# A helical minibinder against a HicA family toxin

A histidine on a strand of the target, a bacterial addiction module toxin of the HicA family, marks the site considered here. Two arginines lie on the neighbouring strand, and a helix bearing another arginine forms the other side of the site. The binder has 87 residues and meets this surface with its first helix, the end of its second helix and the loop that follows.

Target sequence: MPPVPVLKPREVIKAFERLGWEVARQRGSHIILTRRGHLATPSVPDHPEVARGTLRSLIARAGITVDEFLKTLEK

Starting binder sequence: QSEEEDLRDFFQLMGMFFDTLDDRLDELFERAEREGGISEAELAAAVRRFARREFGDNFDLFARYGISFEELLAMGMRFARRKLAAR

Predicted structure:
Amino acid sequence: MPPVPVLKPREVIKAFERLGWEVARQRGSHIILTRRGHLATPSVPDHPEVARGTLRSLIARAGITVDEFLKTLEK
Amino acid sequence: QSEEEDLRDFFQLMGMFFDTLDDRLDELFERAEREGGISEAELAAAVRRFARREFGDNFDLFARYGISFEELLAMGMRFARRKLAAR
Repeated sequence: MPPVPVLKPREVIKAFERLGWEVARQRGSHIILTRRGHLATPSVPDHPEVARGTLRSLIARAGITVDEFLKTLEK
Repeated sequence: QSEEEDLRDFFQLMGMFFDTLDDRLDELFERAEREGGISEAELAAAVRRFARREFGDNFDLFARYGISFEELLAMGMRFARRKLAAR
């Protein structure tokens, strides 16, 4: 059972911002994050909650570990 | 360039579509096993509902790069059937 949490979009975005991403634009219900010098562009769904599987995919596509992501939530 | 951003976003969102679908299908198939299986019609309805609910606002972008809604559903159904058969 994966221990990835259920978070609100703002919490997910804030976590990625702490890792160096910025909100670049919105494509429909997805908020695109970009980071200077980084190829990954996470697309955070602007839904009431971001499902565990969706968050896991966002983390993986960003090229970071779940542990690295979760540490940003403790700040 | 705006067109380069559109293309990059298209690939990111298409990847997210299948990654997310894969996760939702795991949940669906676990329930289906408890309920005695899932029909083709039920699977099709689930894939259609998923696509509209979670990616509906992205359909225009997908269509711009050659993926109509019908084609997206066909791709999703092929993925779903393959996943079901592998269980």

All structures and outcomes here come from computational prediction, not from an assay. Each variant is compared with the baseline, meaning the best design up to that point.

## The contacts around target H30

Mutation E54->N, in the binder's second helix, is predicted to make binding far worse. E54 only grazes target S29, H30 and H47, yet with the shorter, neutral asparagine the binder cannot be placed with confidence. Such light contacts do not explain so large a loss.

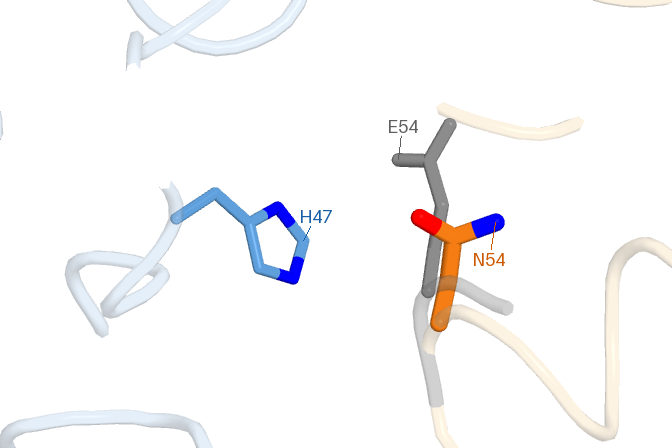
Binder E54->N beside target H47, with the old side chain in gray, the new one in orange and the target in blue. Only one of the repeated predictions is pictured each time, with dashes for its possible hydrogen bonds; the discussion ignores those that don't recur across predictions.

The L13->I variant, in the first helix, is a much poorer predicted binder. L13 rests against target H30, whereas the variant has no reliable pose. Isoleucine is just as hydrophobic but branches closer to the backbone, which suggests that shape matters here.

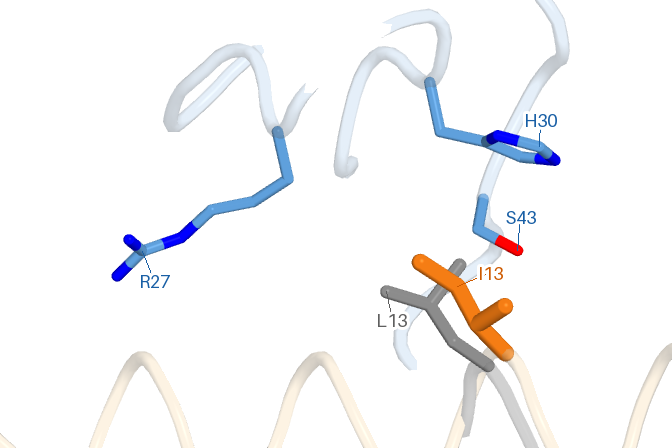
Binder L13->I with target R27, H30 and S43.

## The start of the first helix

With D6->K, the design is expected to be a far weaker binder. D6 forms a salt bridge with target R27, and no dependable complex emerges once it is replaced. Lysine probably turns that attraction into repulsion.

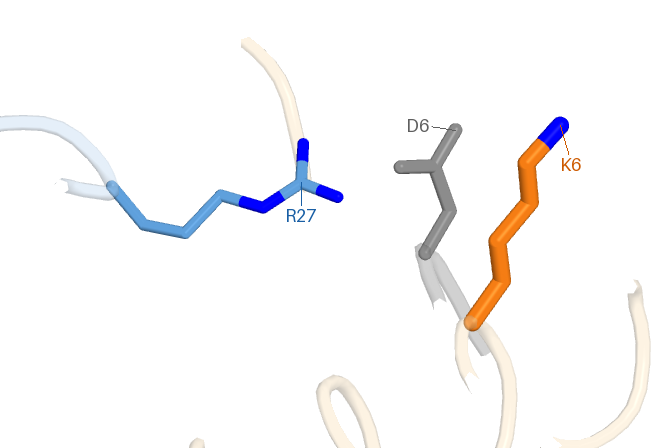
Binder D6->K near target R27, with the variant laid onto the baseline pose.

E5->M is also predicted to bind far worse. E5 lies against target R25 and pairs with its charge, while the variant's placement is uncertain. Methionine could supply packing but no salt bridge, so the charge is the likely missing ingredient.

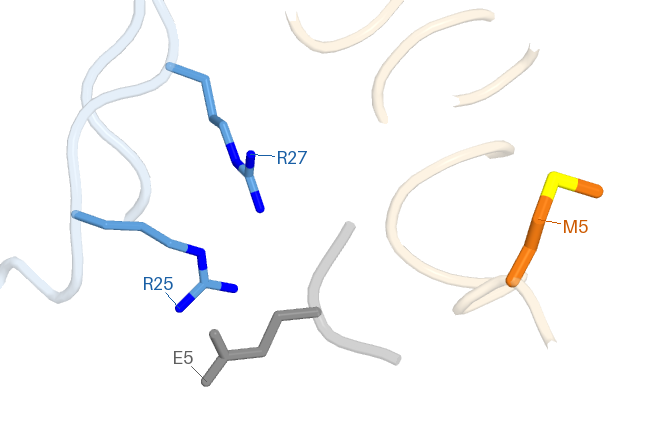
Binder E5->M near target R25 and R27, superimposed on the baseline pose.

R8->A gives a much poorer predicted binder. Binder R8 only brushes target T41, which hardly accounts for the variant's lack of a settled pose. The starting design, still the baseline, may be marginal enough that small changes unsettle it.

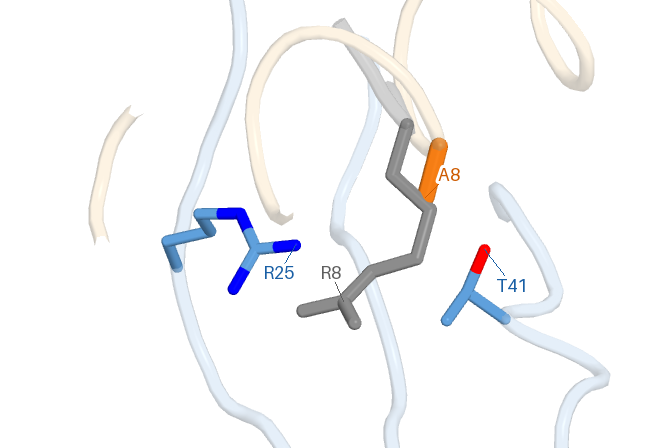
Binder R8->A with target R25 and T41.

## Where the second helix meets the loop

The N58->V variant is predicted to bind better and becomes the baseline. In the binder's loop, N58 hydrogen bonds to target H30 and to the backbone of R27. Valine gives up those bonds and packs against R27, while binder D57 gains hydrogen bonds to the side chain and backbone of target S29. A small hydrophobic residue may seat the loop more favorably, helping its neighbour make polar contacts.

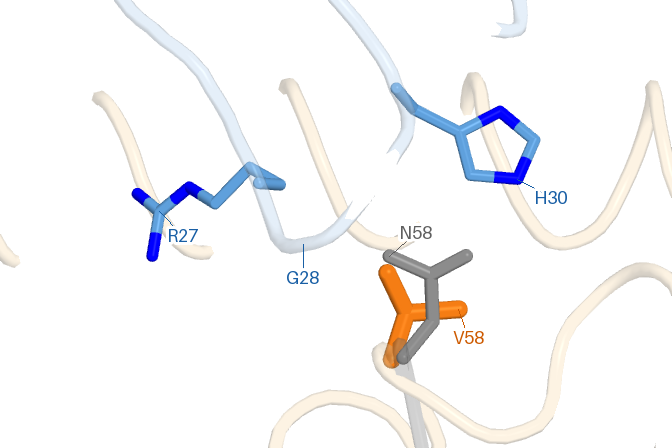
Binder N58->V with target R27, G28 and H30.

On this baseline, F55->N is expected to be a far weaker binder. The F55 ring, on the second helix, lies against target H30, whereas asparagine contacts G28. Binder D57 loses its bonds to target S29, and binder D9 its packing on I32. New contacts from binder Q12 to target P42 and from binder T20 to target T54 do not compensate. The ring probably helps position this side of the interface.

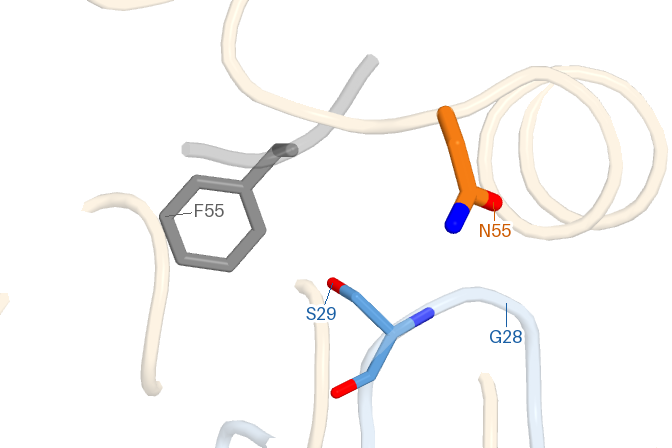
Binder F55->N near target G28 and S29, with the old binder laid onto the new pose.

## The edge facing the target helix

R24->Y, at the far end of the first helix, is a poorer predicted binder. R24 hydrogen bonds to target T54, but tyrosine finds no lasting partner, although binder T20 now packs against T54. The rigid ring may be unable to follow the path of the flexible arginine.

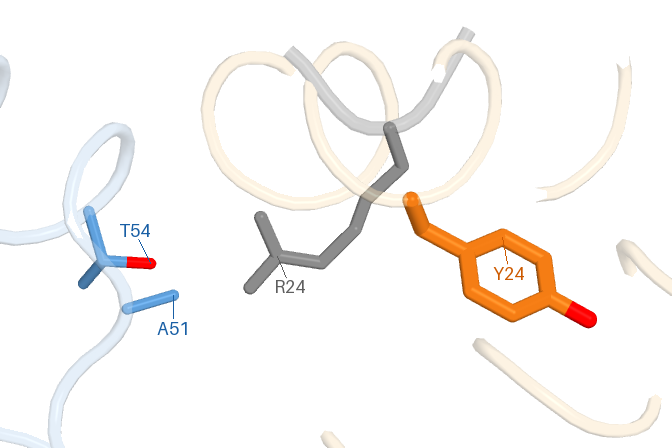
Binder R24->Y with target A51 and T54.

## The acids facing target R25 and R27

Mutation D9->E is predicted to make binding far worse. Both acids form salt bridges with target R25 and R27 and pack against R27 and I32, so the differences lie elsewhere. Binder E5 loses its packing on R25, and binder Q12 its hydrogen bond to target S43. Target R27 gains a contact with binder L61 but also comes close to the like charge of binder R64. The extra methylene plausibly shifts the binder to accommodate the same salt bridges.

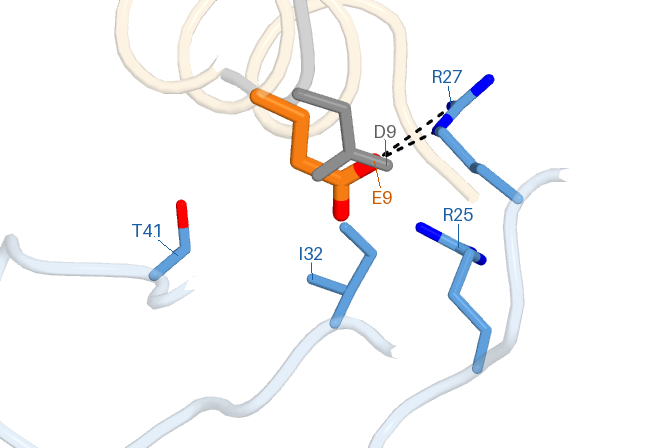
Binder D9->E with target R25, R27, I32 and T41.

The E5->K variant is expected to be a much weaker binder. It replaces the acid that packs and pairs with target R25, and no trustworthy pose remains. Together with the methionine result, this points to a need for negative charge at binder position 5.

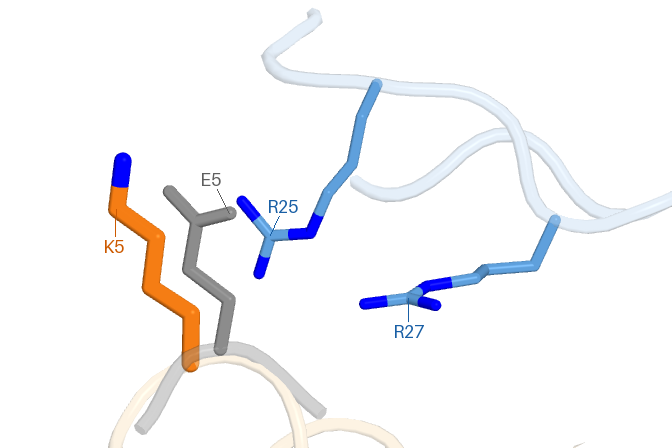
Binder E5->K near target R25 and R27, overlaid on the baseline pose.

## The second helix against target H30

E54->N, now made alongside V58, is a better predicted binder and is carried forward. In the baseline, E54 packs against target H47 and its backbone hydrogen bonds to H30. Asparagine keeps the backbone bond and drops the H47 contact, while binder Q12 and T20 gain packing on target P42 and T54, respectively. Those gains also accompany F55->N, so they cannot be the whole explanation. The same mutation fares far worse in the starting design, which shows that its predicted effect depends on position 58.

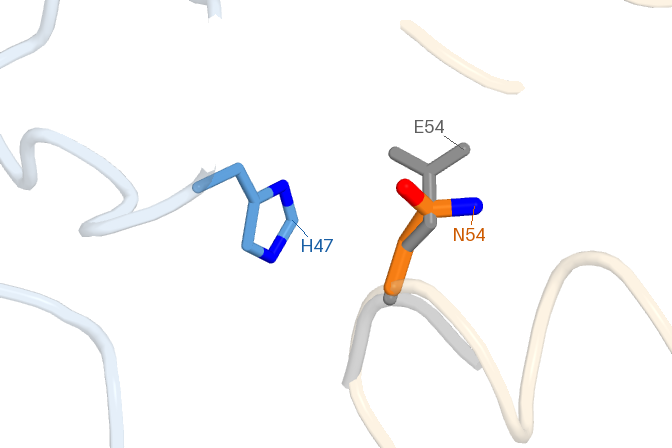
Binder E54->N beside target H47.

With F55->T, the design is predicted to bind far worse. The ring that covers target H30 is gone, and the binder has no convincing placement. Neither threonine nor asparagine substitutes for phenylalanine, probably because neither offers a broad nonpolar face.

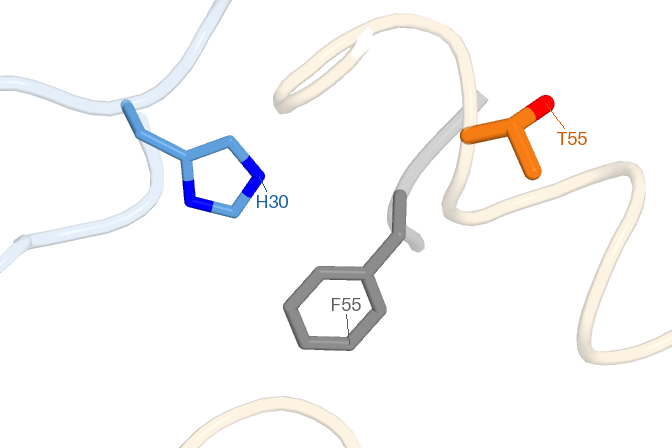
Binder F55->T near target H30, with the variant laid onto the baseline pose.

## The middle of the first helix

F11->E makes a far poorer predicted binder. F11 has no consistent contact with the target, so the interface does not explain why the variant's pose is unreliable. A charge in place of this hydrophobic ring may disturb the binder's own packing.

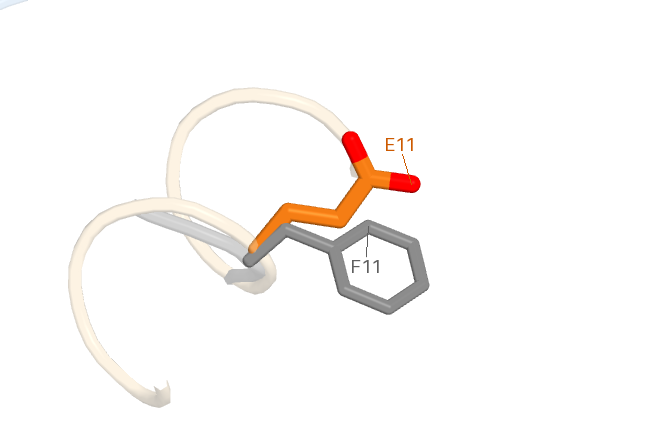
Binder F11->E laid onto the baseline pose, with no target residue near enough to draw.

The Q12->H variant is expected to be a much weaker binder. Q12 packs along target T41, P42 and S43 and hydrogen bonds to S43. Histidine retains all of this, adding bonds to the backbone of T41 and S43 and packing on target R61. However, binder F55 loses contact with target H30. The local gains may come at the cost of a more valuable contact elsewhere.

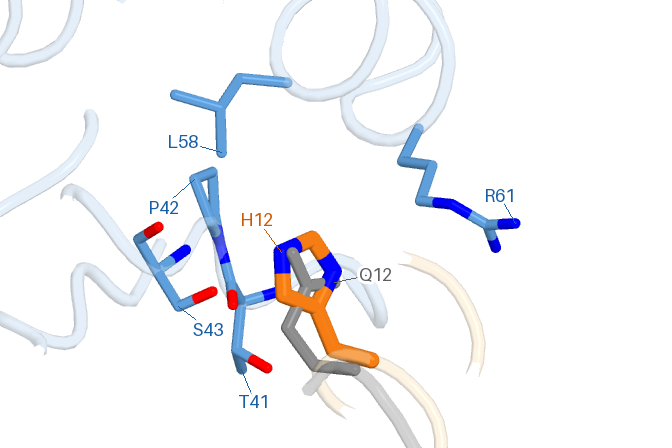
Binder Q12->H with target T41, P42, S43, L58 and R61.

G15->Q is predicted to bind worse. The glycine backbone hydrogen bonds to target R61. Glutamine packs against that arginine instead, and binder M16 loses its own contact with it. The added side chain seems to take up room that R61 needs to approach the helix.

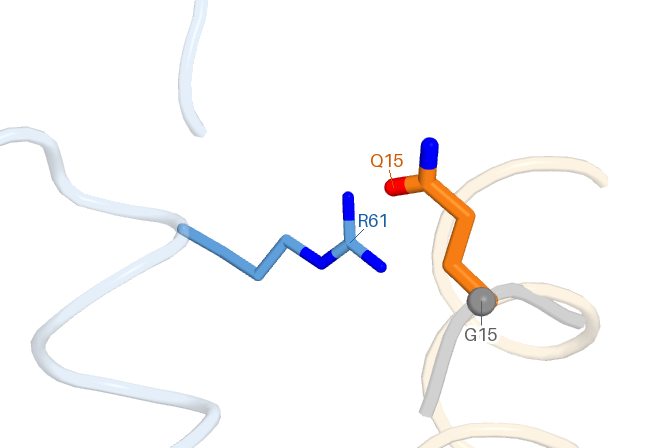
Binder G15->Q beside target R61.

L13->F yields a much poorer predicted binder. Like leucine, phenylalanine contacts target H30 and S43, but binder Q12 loses its packing on target P42 and S43 and its hydrogen bond to S43. A new salt bridge from binder D23 to target R56, and packing of binder L61 on target R27, do not make up for this. The larger ring probably displaces its neighbour, and the isoleucine result likewise suggests a close fit for leucine.

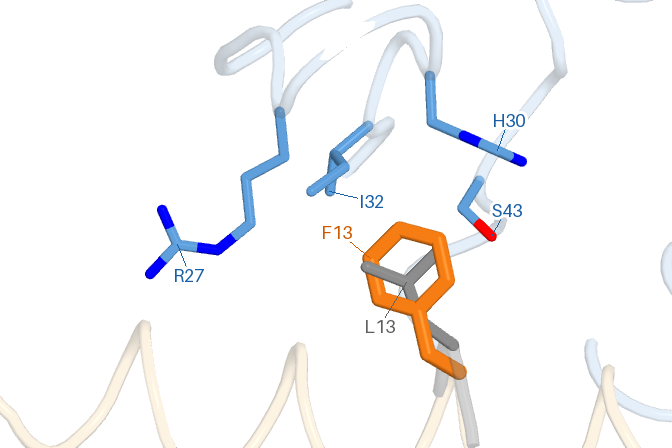
Binder L13->F with target R27, H30, I32 and S43.

## The whole interface

The best design carries N58->V and E54->N. Its modelled interface is confident, and it is expected to be a far stronger binder than the start.

Final binder sequence: QSEEEDLRDFFQLMGMFFDTLDDRLDELFERAEREGGISEAELAAAVRRFARRNFGDVFDLFARYGISFEELLAMGMRFARRKLAAR

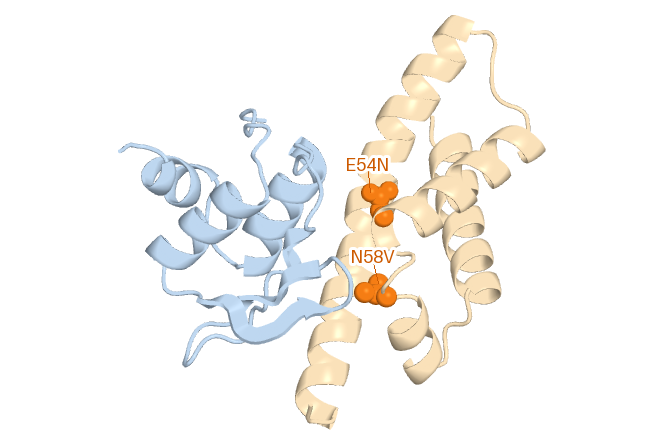
The final complex, with the target in pale blue, the binder in pale orange and the side chains from E54->N and N58->V as orange spheres.

The predictions favor an acidic patch of binder E5, D6 and D9 facing target R25 and R27, with the shorter aspartate at position 9. Around target H30, they favor leucine at binder position 13 and a phenylalanine ring at 55. Binder Q12 suits the stretch from target T41 to S43, and binder G15 leaves room for target R61. Binder M16, D19 and T20 also contact the target helix, though no variant tests them. In the binder's loop, valine is preferred at 58, with D57 bonding to target S29, and asparagine at 54 is favored only with that valine present.

The predictions argue against removing or reversing the acidic charges, placing small polar residues at binder position 55, and adding bulk at 12, 13 or 15. They also favor keeping binder R8, F11 and R24 over the replacements tried. Extra contacts at one position tend not to pay when established ones elsewhere are lost.